# Mutating a minibinder against a Halomonadaceae cation transporter

The target was a cation transporter from Halomonadaceae.

Target sequence: MSMINTIQAHVIGASRYEVEGIKGAKLIIMNEADPTNDNLFGFQTSTMSAPYEMVDRIRELNPRLPGNLELDVEIRASQGKVTMHAIAVREASVSGRSRQADAKPDAASGKTS

Starting minibinder: DEENDITFRYKLYEEDGVLFIVLYLRTGGEPSVYEFPFPGKTLREVRRKAREFIRELAELVEEARRQRQ

Backbone model:
Amino acid sequence: MSMINTIQAHVIGASRYEVEGIKGAKLIIMNEADPTNDNLFGFQTSTMSAPYEMVDRIRELNPRLPGNLELDVEIRASQGKVTMHAIAVREASVSGRSRQADAKPDAASGKTS
Amino acid sequence: DEENDITFRYKLYEEDGVLFIVLYLRTGGEPSVYEFPFPGKTLREVRRKAREFIRELAELVEEARRQRQ
Repeated sequence: MSMINTIQAHVIGASRYEVEGIKGAKLIIMNEADPTNDNLFGFQTSTMSAPYEMVDRIRELNPRLPGNLELDVEIRASQGKVTMHAIAVREASVSGRSRQADAKPDAASGKTS
Repeated sequence: DEENDITFRYKLYEEDGVLFIVLYLRTGGEPSVYEFPFPGKTLREVRRKAREFIRELAELVEEARRQRQ
């Protein structure tokens, strides 16, 4: 059972791996930390799995990272867990949310230089 | 608190005519945050999309809980 949605995400980066014949990738995104979690302050990172080829797609887009990208994500119920999977990537929508944490002038967190 | 391994909370906010759901998800003890935009021409349309999203998410969580049995 799964659901698919389009999101805007502040992507820090992506990596891929091949381990014991298994290929995959991860995207690392960030958001303001959950304010009800008193073990967190500032921003928190979240990861999504992705196909190995996602790194190639991001290279083709050649985006400025850290920055906003539009993702199609699949939310799955798998192995007794709810997991998030990025299945497509595009340039961020100009009509979408504009978060200052990911914003310019930046780079995500390095606001001044 | 039926299962400590899968919980979610959300909040809504609007910016520039787009409704966002901020999803705070905990699964397997790991916290994560995701934002889901719901653009649309009318507030009625965007609210409906958001309600459907929450309904589908709740069903997905319930399915994951059944898998743990």

All structures and changes in binding described here came from computation, not experiment.

## Phe8Tyr

Phe8, on the binder's first strand, had no steady contact with the target. With tyrosine there, computed binding went up, and the variant became the current lead. Tyr8 made no lasting contact either, although binder Glu63 gained a hydrogen bond to the backbone of target Met1. The contacts left the added hydroxyl's benefit unexplained.

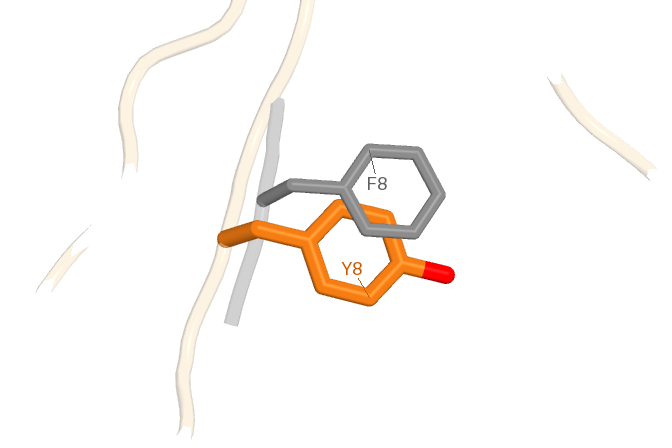
Phe8Tyr, with the old side chain gray and the new one orange; target residues, otherwise blue, are too distant to appear. Dashes in these pictures mark polar contacts in a single prediction; the discussion ignores those that don't recur across predictions.

## Glu15Tyr/Phe53Tyr/Glu59Gly

On the binder's helix, Phe53 lay against target Met3, Asn5 and Ile75, and Glu59 against target Met1. First-strand Glu15 had no steady partner. Computed binding fell sharply. The binder shifted, and while Tyr15 reached target Ser95, Tyr53 lost target Ile75 and Gly59 lost its contact. A hydroxyl in a greasy patch or a helix-loosening glycine could have been responsible.

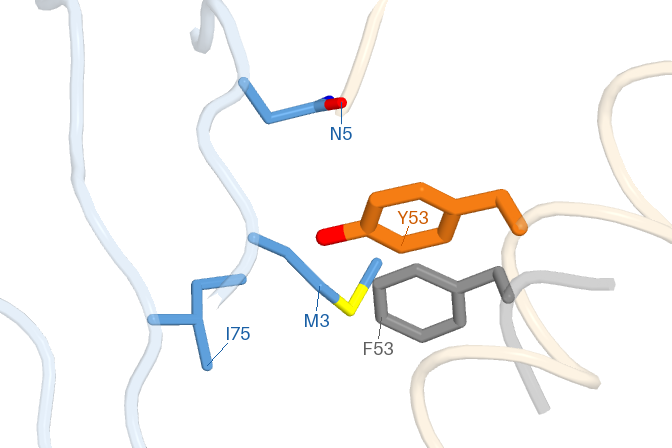
Phe53Tyr beside target Met3, Asn5 and Ile75.

## Leu60Tyr

Leu60, on the helix, nestled among target Met1, Ser2, Ile75, Arg76, Ala77 and Val82. Tyrosine brought computed binding down. It hydrogen-bonded to the target's Met1 backbone but gave up Ser2 and Val82, while binder Leu57 lost target Met3. The ring was probably an awkward fit for this largely nonpolar site.

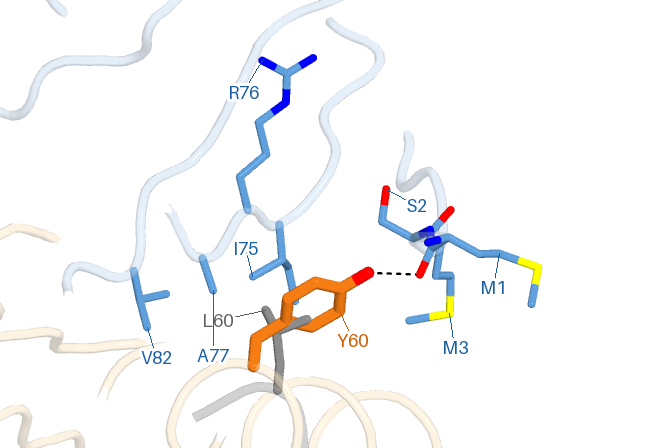
Leu60Tyr among target residues including Met1, Ile75, Ala77 and Val82.

## Phe20Trp/Glu56Lys/Val61Ile

Second-strand Phe20 had no stable target contact in the current lead. On the helix, Glu56 touched target Met3 and Val61 grazed target Val82. Computed binding rose, and all three mutations were carried forward.

In a shifted pose, Trp20 rested against target Gln8, Val94 and Arg97, and binder Tyr13, Glu15 and Val18 engaged the target loop from Val94 to Ser98. Lys56 and Ile61 kept their predecessors' contacts. The broad indole ring plausibly anchored that loop, though this variant could not separate the three mutations.

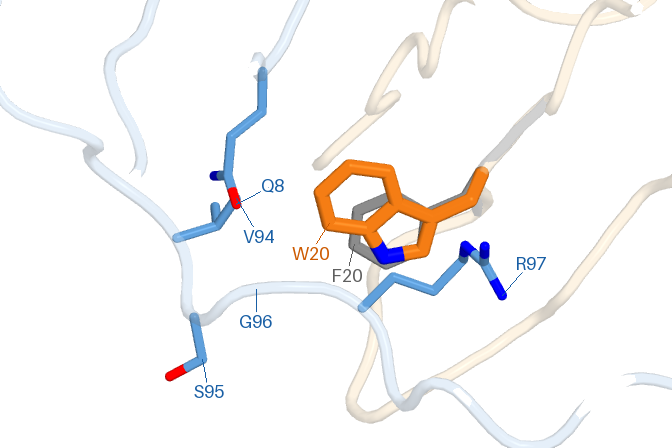
Phe20Trp near target Gln8, Val94 and Arg97, with the old binder overlaid on the new pose.

## Arg9Leu/Tyr24Lys/Thr27Arg

First-strand Arg9 formed a salt bridge with target Asp34 and a hydrogen bond with target Thr36. On the second strand, Tyr24 touched that same aspartate, and Thr27 hydrogen-bonded to the target's Val82 backbone. Computed binding dropped steeply. No reliable pose emerged, so the new contacts were unknown. Leucine's inability to replace arginine's polar bonds may have contributed.

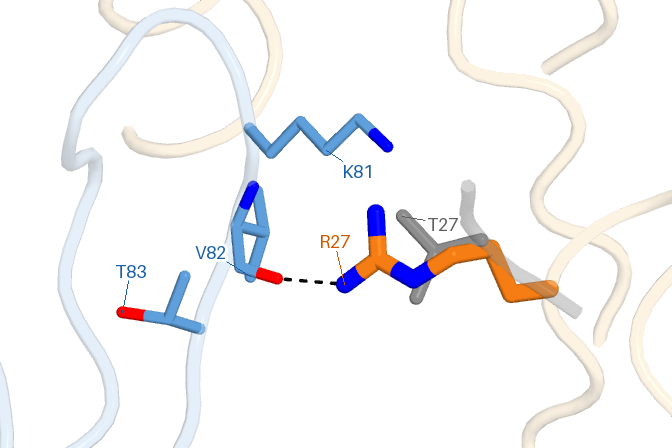
Thr27Arg with target Lys81, Val82 and Thr83.

## Tyr10Lys

Tyr10 sat on the first strand without a steady target partner. Lysine sent computed binding far down. It found no partner either, but the binder moved and its Arg9 lost the bonds to target Asp34 and Thr36. The aromatic ring may have supported the binder's own fold.

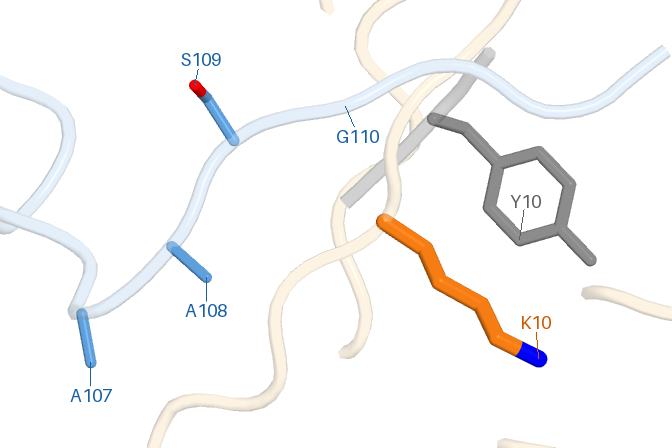
Tyr10Lys near target Ala107 through Gly110.

## Trp20Leu/Glu35Asn/Gln67Tyr

Trp20 touched target Gln8, Val94 and Arg97. Third-strand Glu35 paired backbones with target Gln8 and formed a salt bridge with target Arg97. Late in the helix, Gln67 hydrogen-bonded to the target backbone from Ala77 to Gly80.

Computed binding went down heavily. The pose changed, Leu20 lost contact, Asn35 bonded only to target Asn31, and Tyr67 touched target Gln79 and Gly80 without hydrogen bonds. Any of these losses could have mattered.

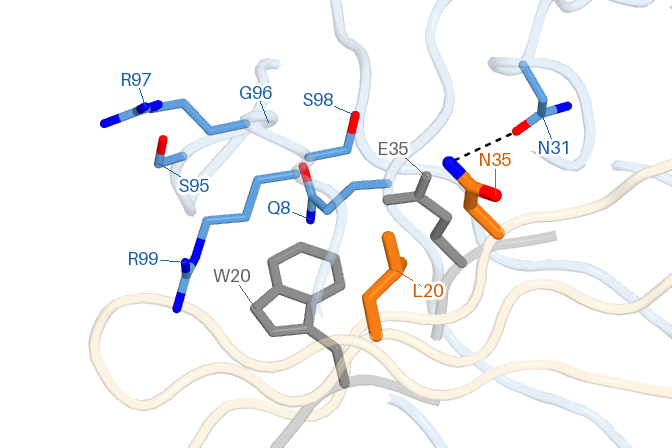
Glu35Asn and Trp20Leu with target residues including Gln8, Asn31 and Arg97.

## Glu15Lys/Lys56Leu/Arg65Lys

Glu15 hydrogen-bonded to the backbone and side chain of target Ser98. On the helix, Lys56 touched target Met3, while Arg65 had no regular partner. The result was a large fall in computed binding. Leu56 kept the methionine contact and Lys65 stayed unengaged, but Lys15 let go of the serine. Reversing a charge near the target's arginine-bearing loop was one likely cause.

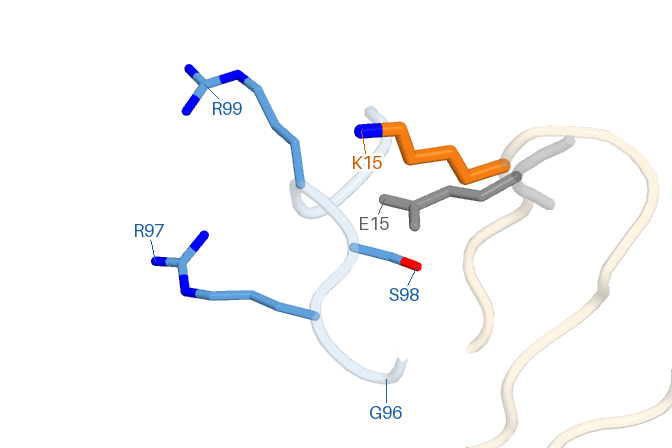
Glu15Lys beside target Gly96, Arg97, Ser98 and Arg99.

## Asp5Glu

Asp5, in a loop near the binder's N-terminus, made no steady target contact. Lengthening it by one carbon lowered computed binding sharply. Glu5 remained unengaged, and binder Glu15 lost its hydrogen bond to the side chain of target Ser98. So small a change did not explain the size of the drop.

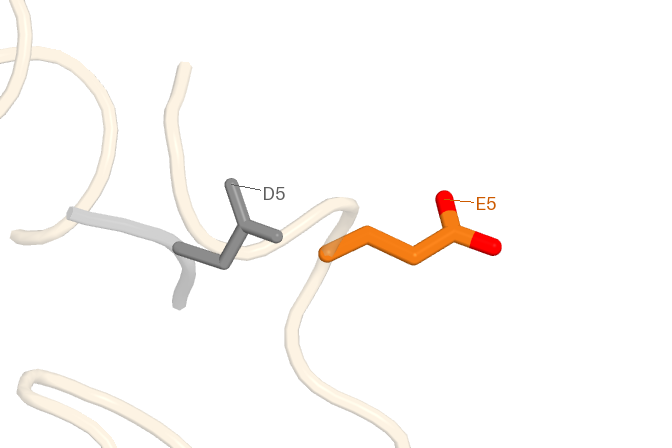
Asp5Glu, with the old binder overlaid on the new pose and no target residue close enough to draw.

## Ile6Tyr/Thr27Gln/Phe53Arg

Loop residue Ile6 and strand residue Thr27 both touched target Val82, while Phe53 lay against target Met3 and Asn5. Computed binding plunged. Tyr6 hydrogen-bonded to the target's Gly80 backbone, Gln27 preserved threonine's contacts, and Arg53 bonded to target Asn5 but left Met3. The new polar bonds perhaps could not repay the lost hydrophobic packing.

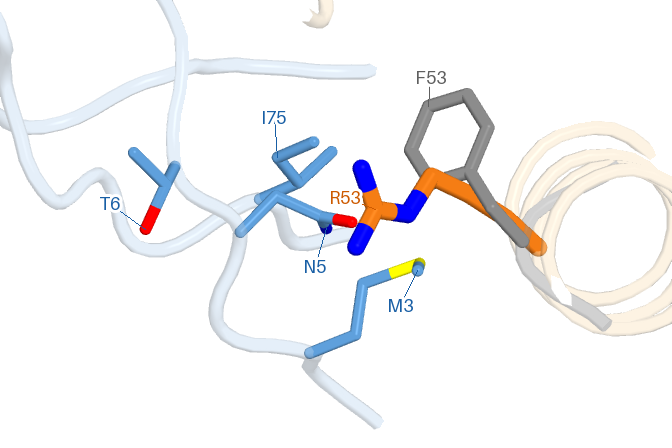
Phe53Arg with target Met3, Asn5, Thr6 and Ile75.

## Leu25Phe/Phe36Tyr/Glu59Arg

Second-strand Leu25 touched target Val82, third-strand Phe36 met target Asn5, Ile7 and Ile75, and Glu59 brushed target Met1. Computed binding declined steeply. Phe25 and Arg59 retained their partners, but Tyr36 lost target Ile75, and binder Thr27 came away from target Val82. Crowding at position 25 or a poorly accommodated hydroxyl at 36 might have been to blame.

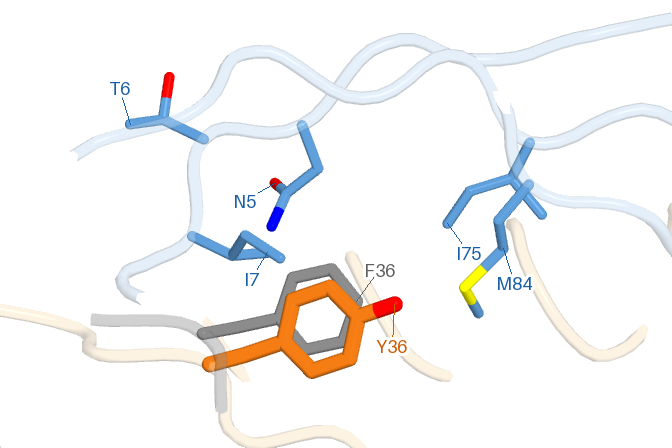
Phe36Tyr among target residues including Asn5, Ile7 and Ile75.

## Ile6Val/Tyr10Glu/Val33Ile

Ile6 touched target Val82, and Tyr10 had no steady partner. Third-strand Val33 contacted target Asn31 and Gln44, bonding to the former through its backbone. Computed binding went far down. Val6 kept its contact, Ile33 traded target Asn31 for Ser46, and Glu10 stayed unengaged. Binder Arg9 and Glu15 lost hydrogen bonds. As with Tyr10Lys, removing the ring may have acted indirectly.

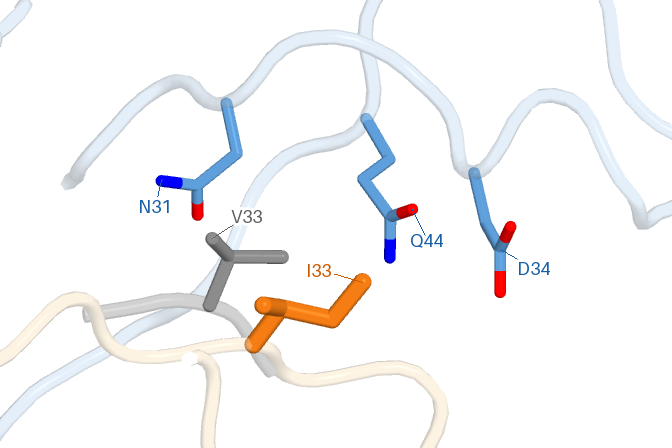
Val33Ile near target Asn31, Asp34 and Gln44.

## Trp20Leu

This variant changed only Trp20, which spanned target Gln8, Val94 and Arg97. Computed binding dropped by a wide margin. Leu20 reached only the arginine, the pose shifted, and binder Glu15 and Val18 lost interactions with the target loop. This supported the idea that a large, flat ring held that region together.

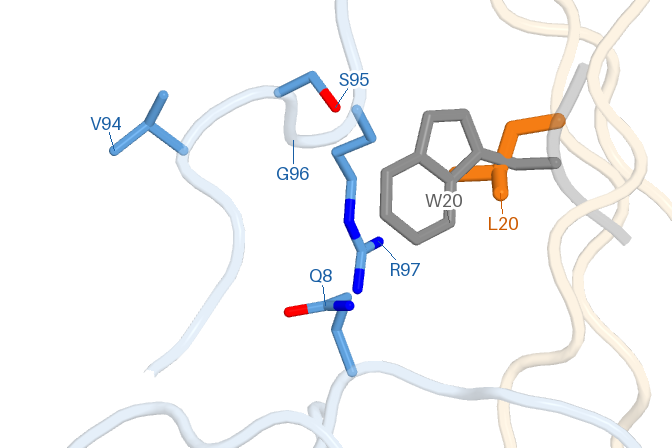
Trp20Leu with target Gln8 and Val94 through Arg97.

## Leu60Ile

Leu60 sat between target Met1 to Met3, Ile75 to Ala77, and Val82. With isoleucine, computed binding was essentially unchanged, and the current lead stayed. Ile60 kept every partner except the valine, suggesting that the site accepted either branching pattern in an aliphatic side chain of this size.

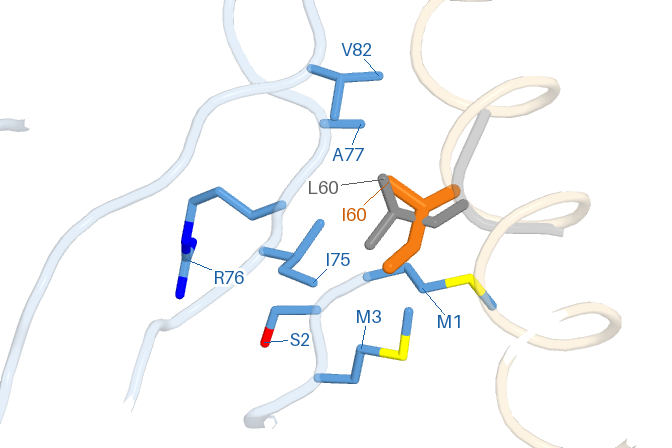
Leu60Ile among target Met1 to Met3, Ile75 to Ala77, and Val82.

## Ser32Trp

Ser32, on the third strand, only skimmed target Gln44 and Ser46. Tryptophan drove computed binding sharply down. It scarcely reached target Asn31, while binder Ile6 and Leu25 both lost target Val82. Its bulk apparently disturbed existing packing without finding a pocket of its own.

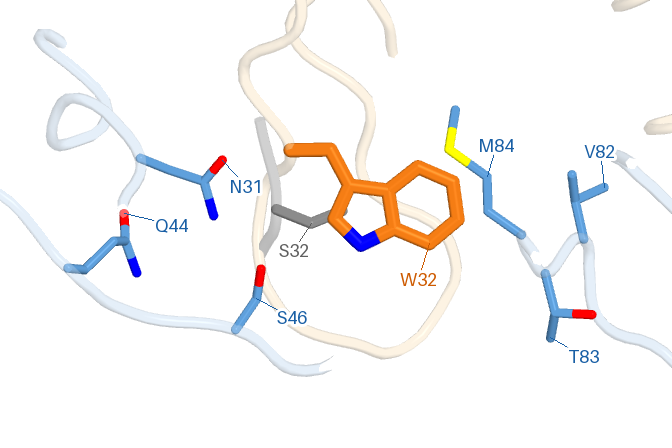
Ser32Trp with target residues including Asn31, Gln44, Ser46 and Val82.

## Asp5Glu/Leu60Ile/Arg68Gln

Asp5 had no steady partner, Leu60 filled the site around target Met3 and Ile75, and Arg68, at the helix's end, touched target Gly80. Computed binding went up, making this the current lead.

Gln68 added a hydrogen bond to the target's Gly80 backbone, Ile60 kept all of leucine's partners, and Glu5 grazed target Ser113. Since Asp5Glu alone had hurt and Leu60Ile had been neutral, Gln68 was a plausible contributor, but it was never tested alone and the mutations may have depended on one another.

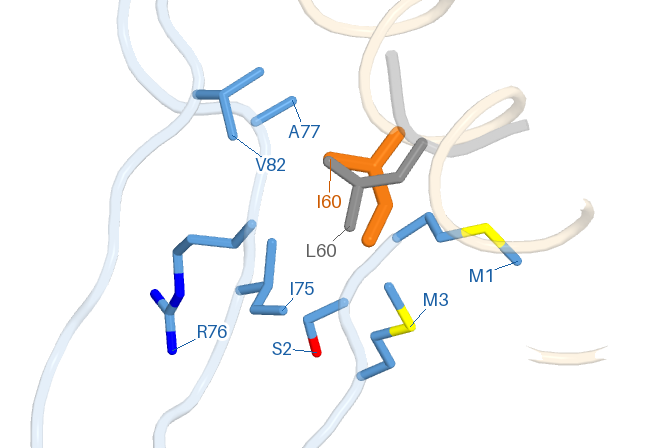
Leu60Ile with target residues including Met3, Ile75 and Val82.

## Val22Thr

Second-strand Val22 leaned on target Arg97. Computed binding held roughly level with threonine, and the mutation was not kept. Thr22 touched the arginine only lightly, but its valine-like shape probably limited the disruption.

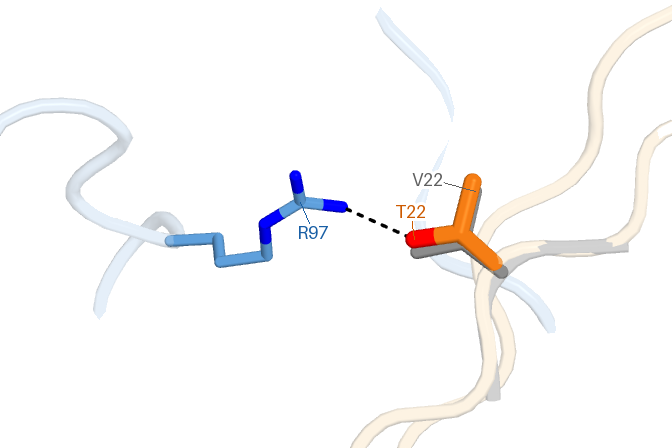
Val22Thr beside target Arg97.

## Thr27Val/Phe36Met/Phe53Pro

Thr27 hydrogen-bonded to the target's Val82 backbone, Phe36 touched target Asn5, Ile7 and Ile75, and Phe53 met target Met3 and Asn5. Computed binding fell a long way. In the altered pose, Met36 kept its partners, but Val27 lacked the hydrogen bond and Pro53 hardly reached the target. Proline may also have distorted the helix.

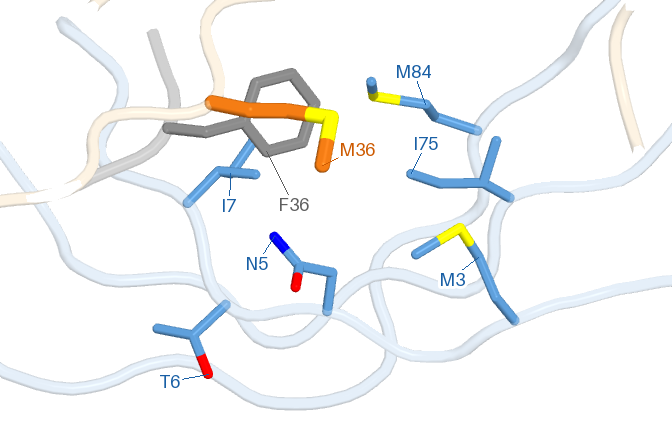
Phe36Met with target residues including Asn5, Ile7 and Ile75.

## Tyr13His/Trp20Leu/Gly28Gln

First-strand Tyr13 lay against target Arg97, Ala101 and Asp102, and Trp20 against target Gln8, Val94 and Arg97. Loop residue Gly28 brushed target Lys81. Computed binding decreased greatly. Gln28 kept its glancing contact, but the binder shifted, and neither His13 nor Leu20 held the target. The loss was consistent with the other variants containing Trp20Leu.

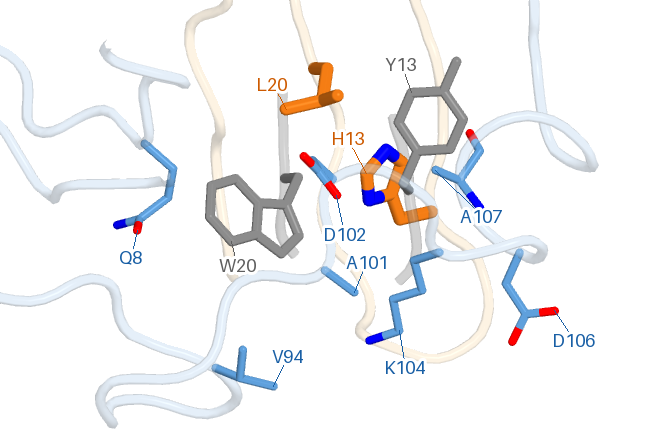
Tyr13His and Trp20Leu with target residues including Gln8, Val94, Ala101 and Asp102.

## The final design

The best design came from the Asp5Glu/Leu60Ile/Arg68Gln variant, which also carried Phe8Tyr and Phe20Trp/Glu56Lys/Val61Ile. Its computed binding was far above that of the starting design, and its interface was confidently predicted.

Final sequence: DEENEITYRYKLYEEDGVLWIVLYLRTGGEPSVYEFPFPGKTLREVRRKAREFIRKLAEIIEEARRQQQ

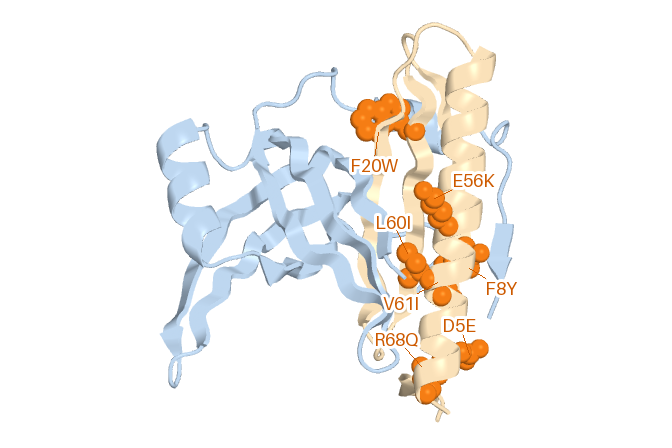
The final complex, with the target pale blue, the binder pale orange and side chains that differ from the start as orange spheres.

## What this target wants from a binder

The predictions favored tryptophan at binder position 20, against target Gln8, Val94 and Arg97. Around it, the best design used aromatic Tyr13 and acidic Glu15 and Glu35 to engage target Arg97 and Ser98. They also favored leucine or isoleucine over tyrosine at position 60, beside target Met3 and Ile75.

Other preferences rested on combined mutations and were less certain. These included phenylalanines at 36 and 53 against the target's N-terminal strand, arginine at 9 opposite target Asp34, and threonine at 27 and glutamines at 67 and 68 to hydrogen-bond with the target backbone between Ala77 and Val82.

The predictions argued against shrinking Trp20 to leucine, placing a bulky ring at position 32 or replacing Tyr10 with a charged residue, and more tentatively against lysine at 15 and glycine or proline within the helix.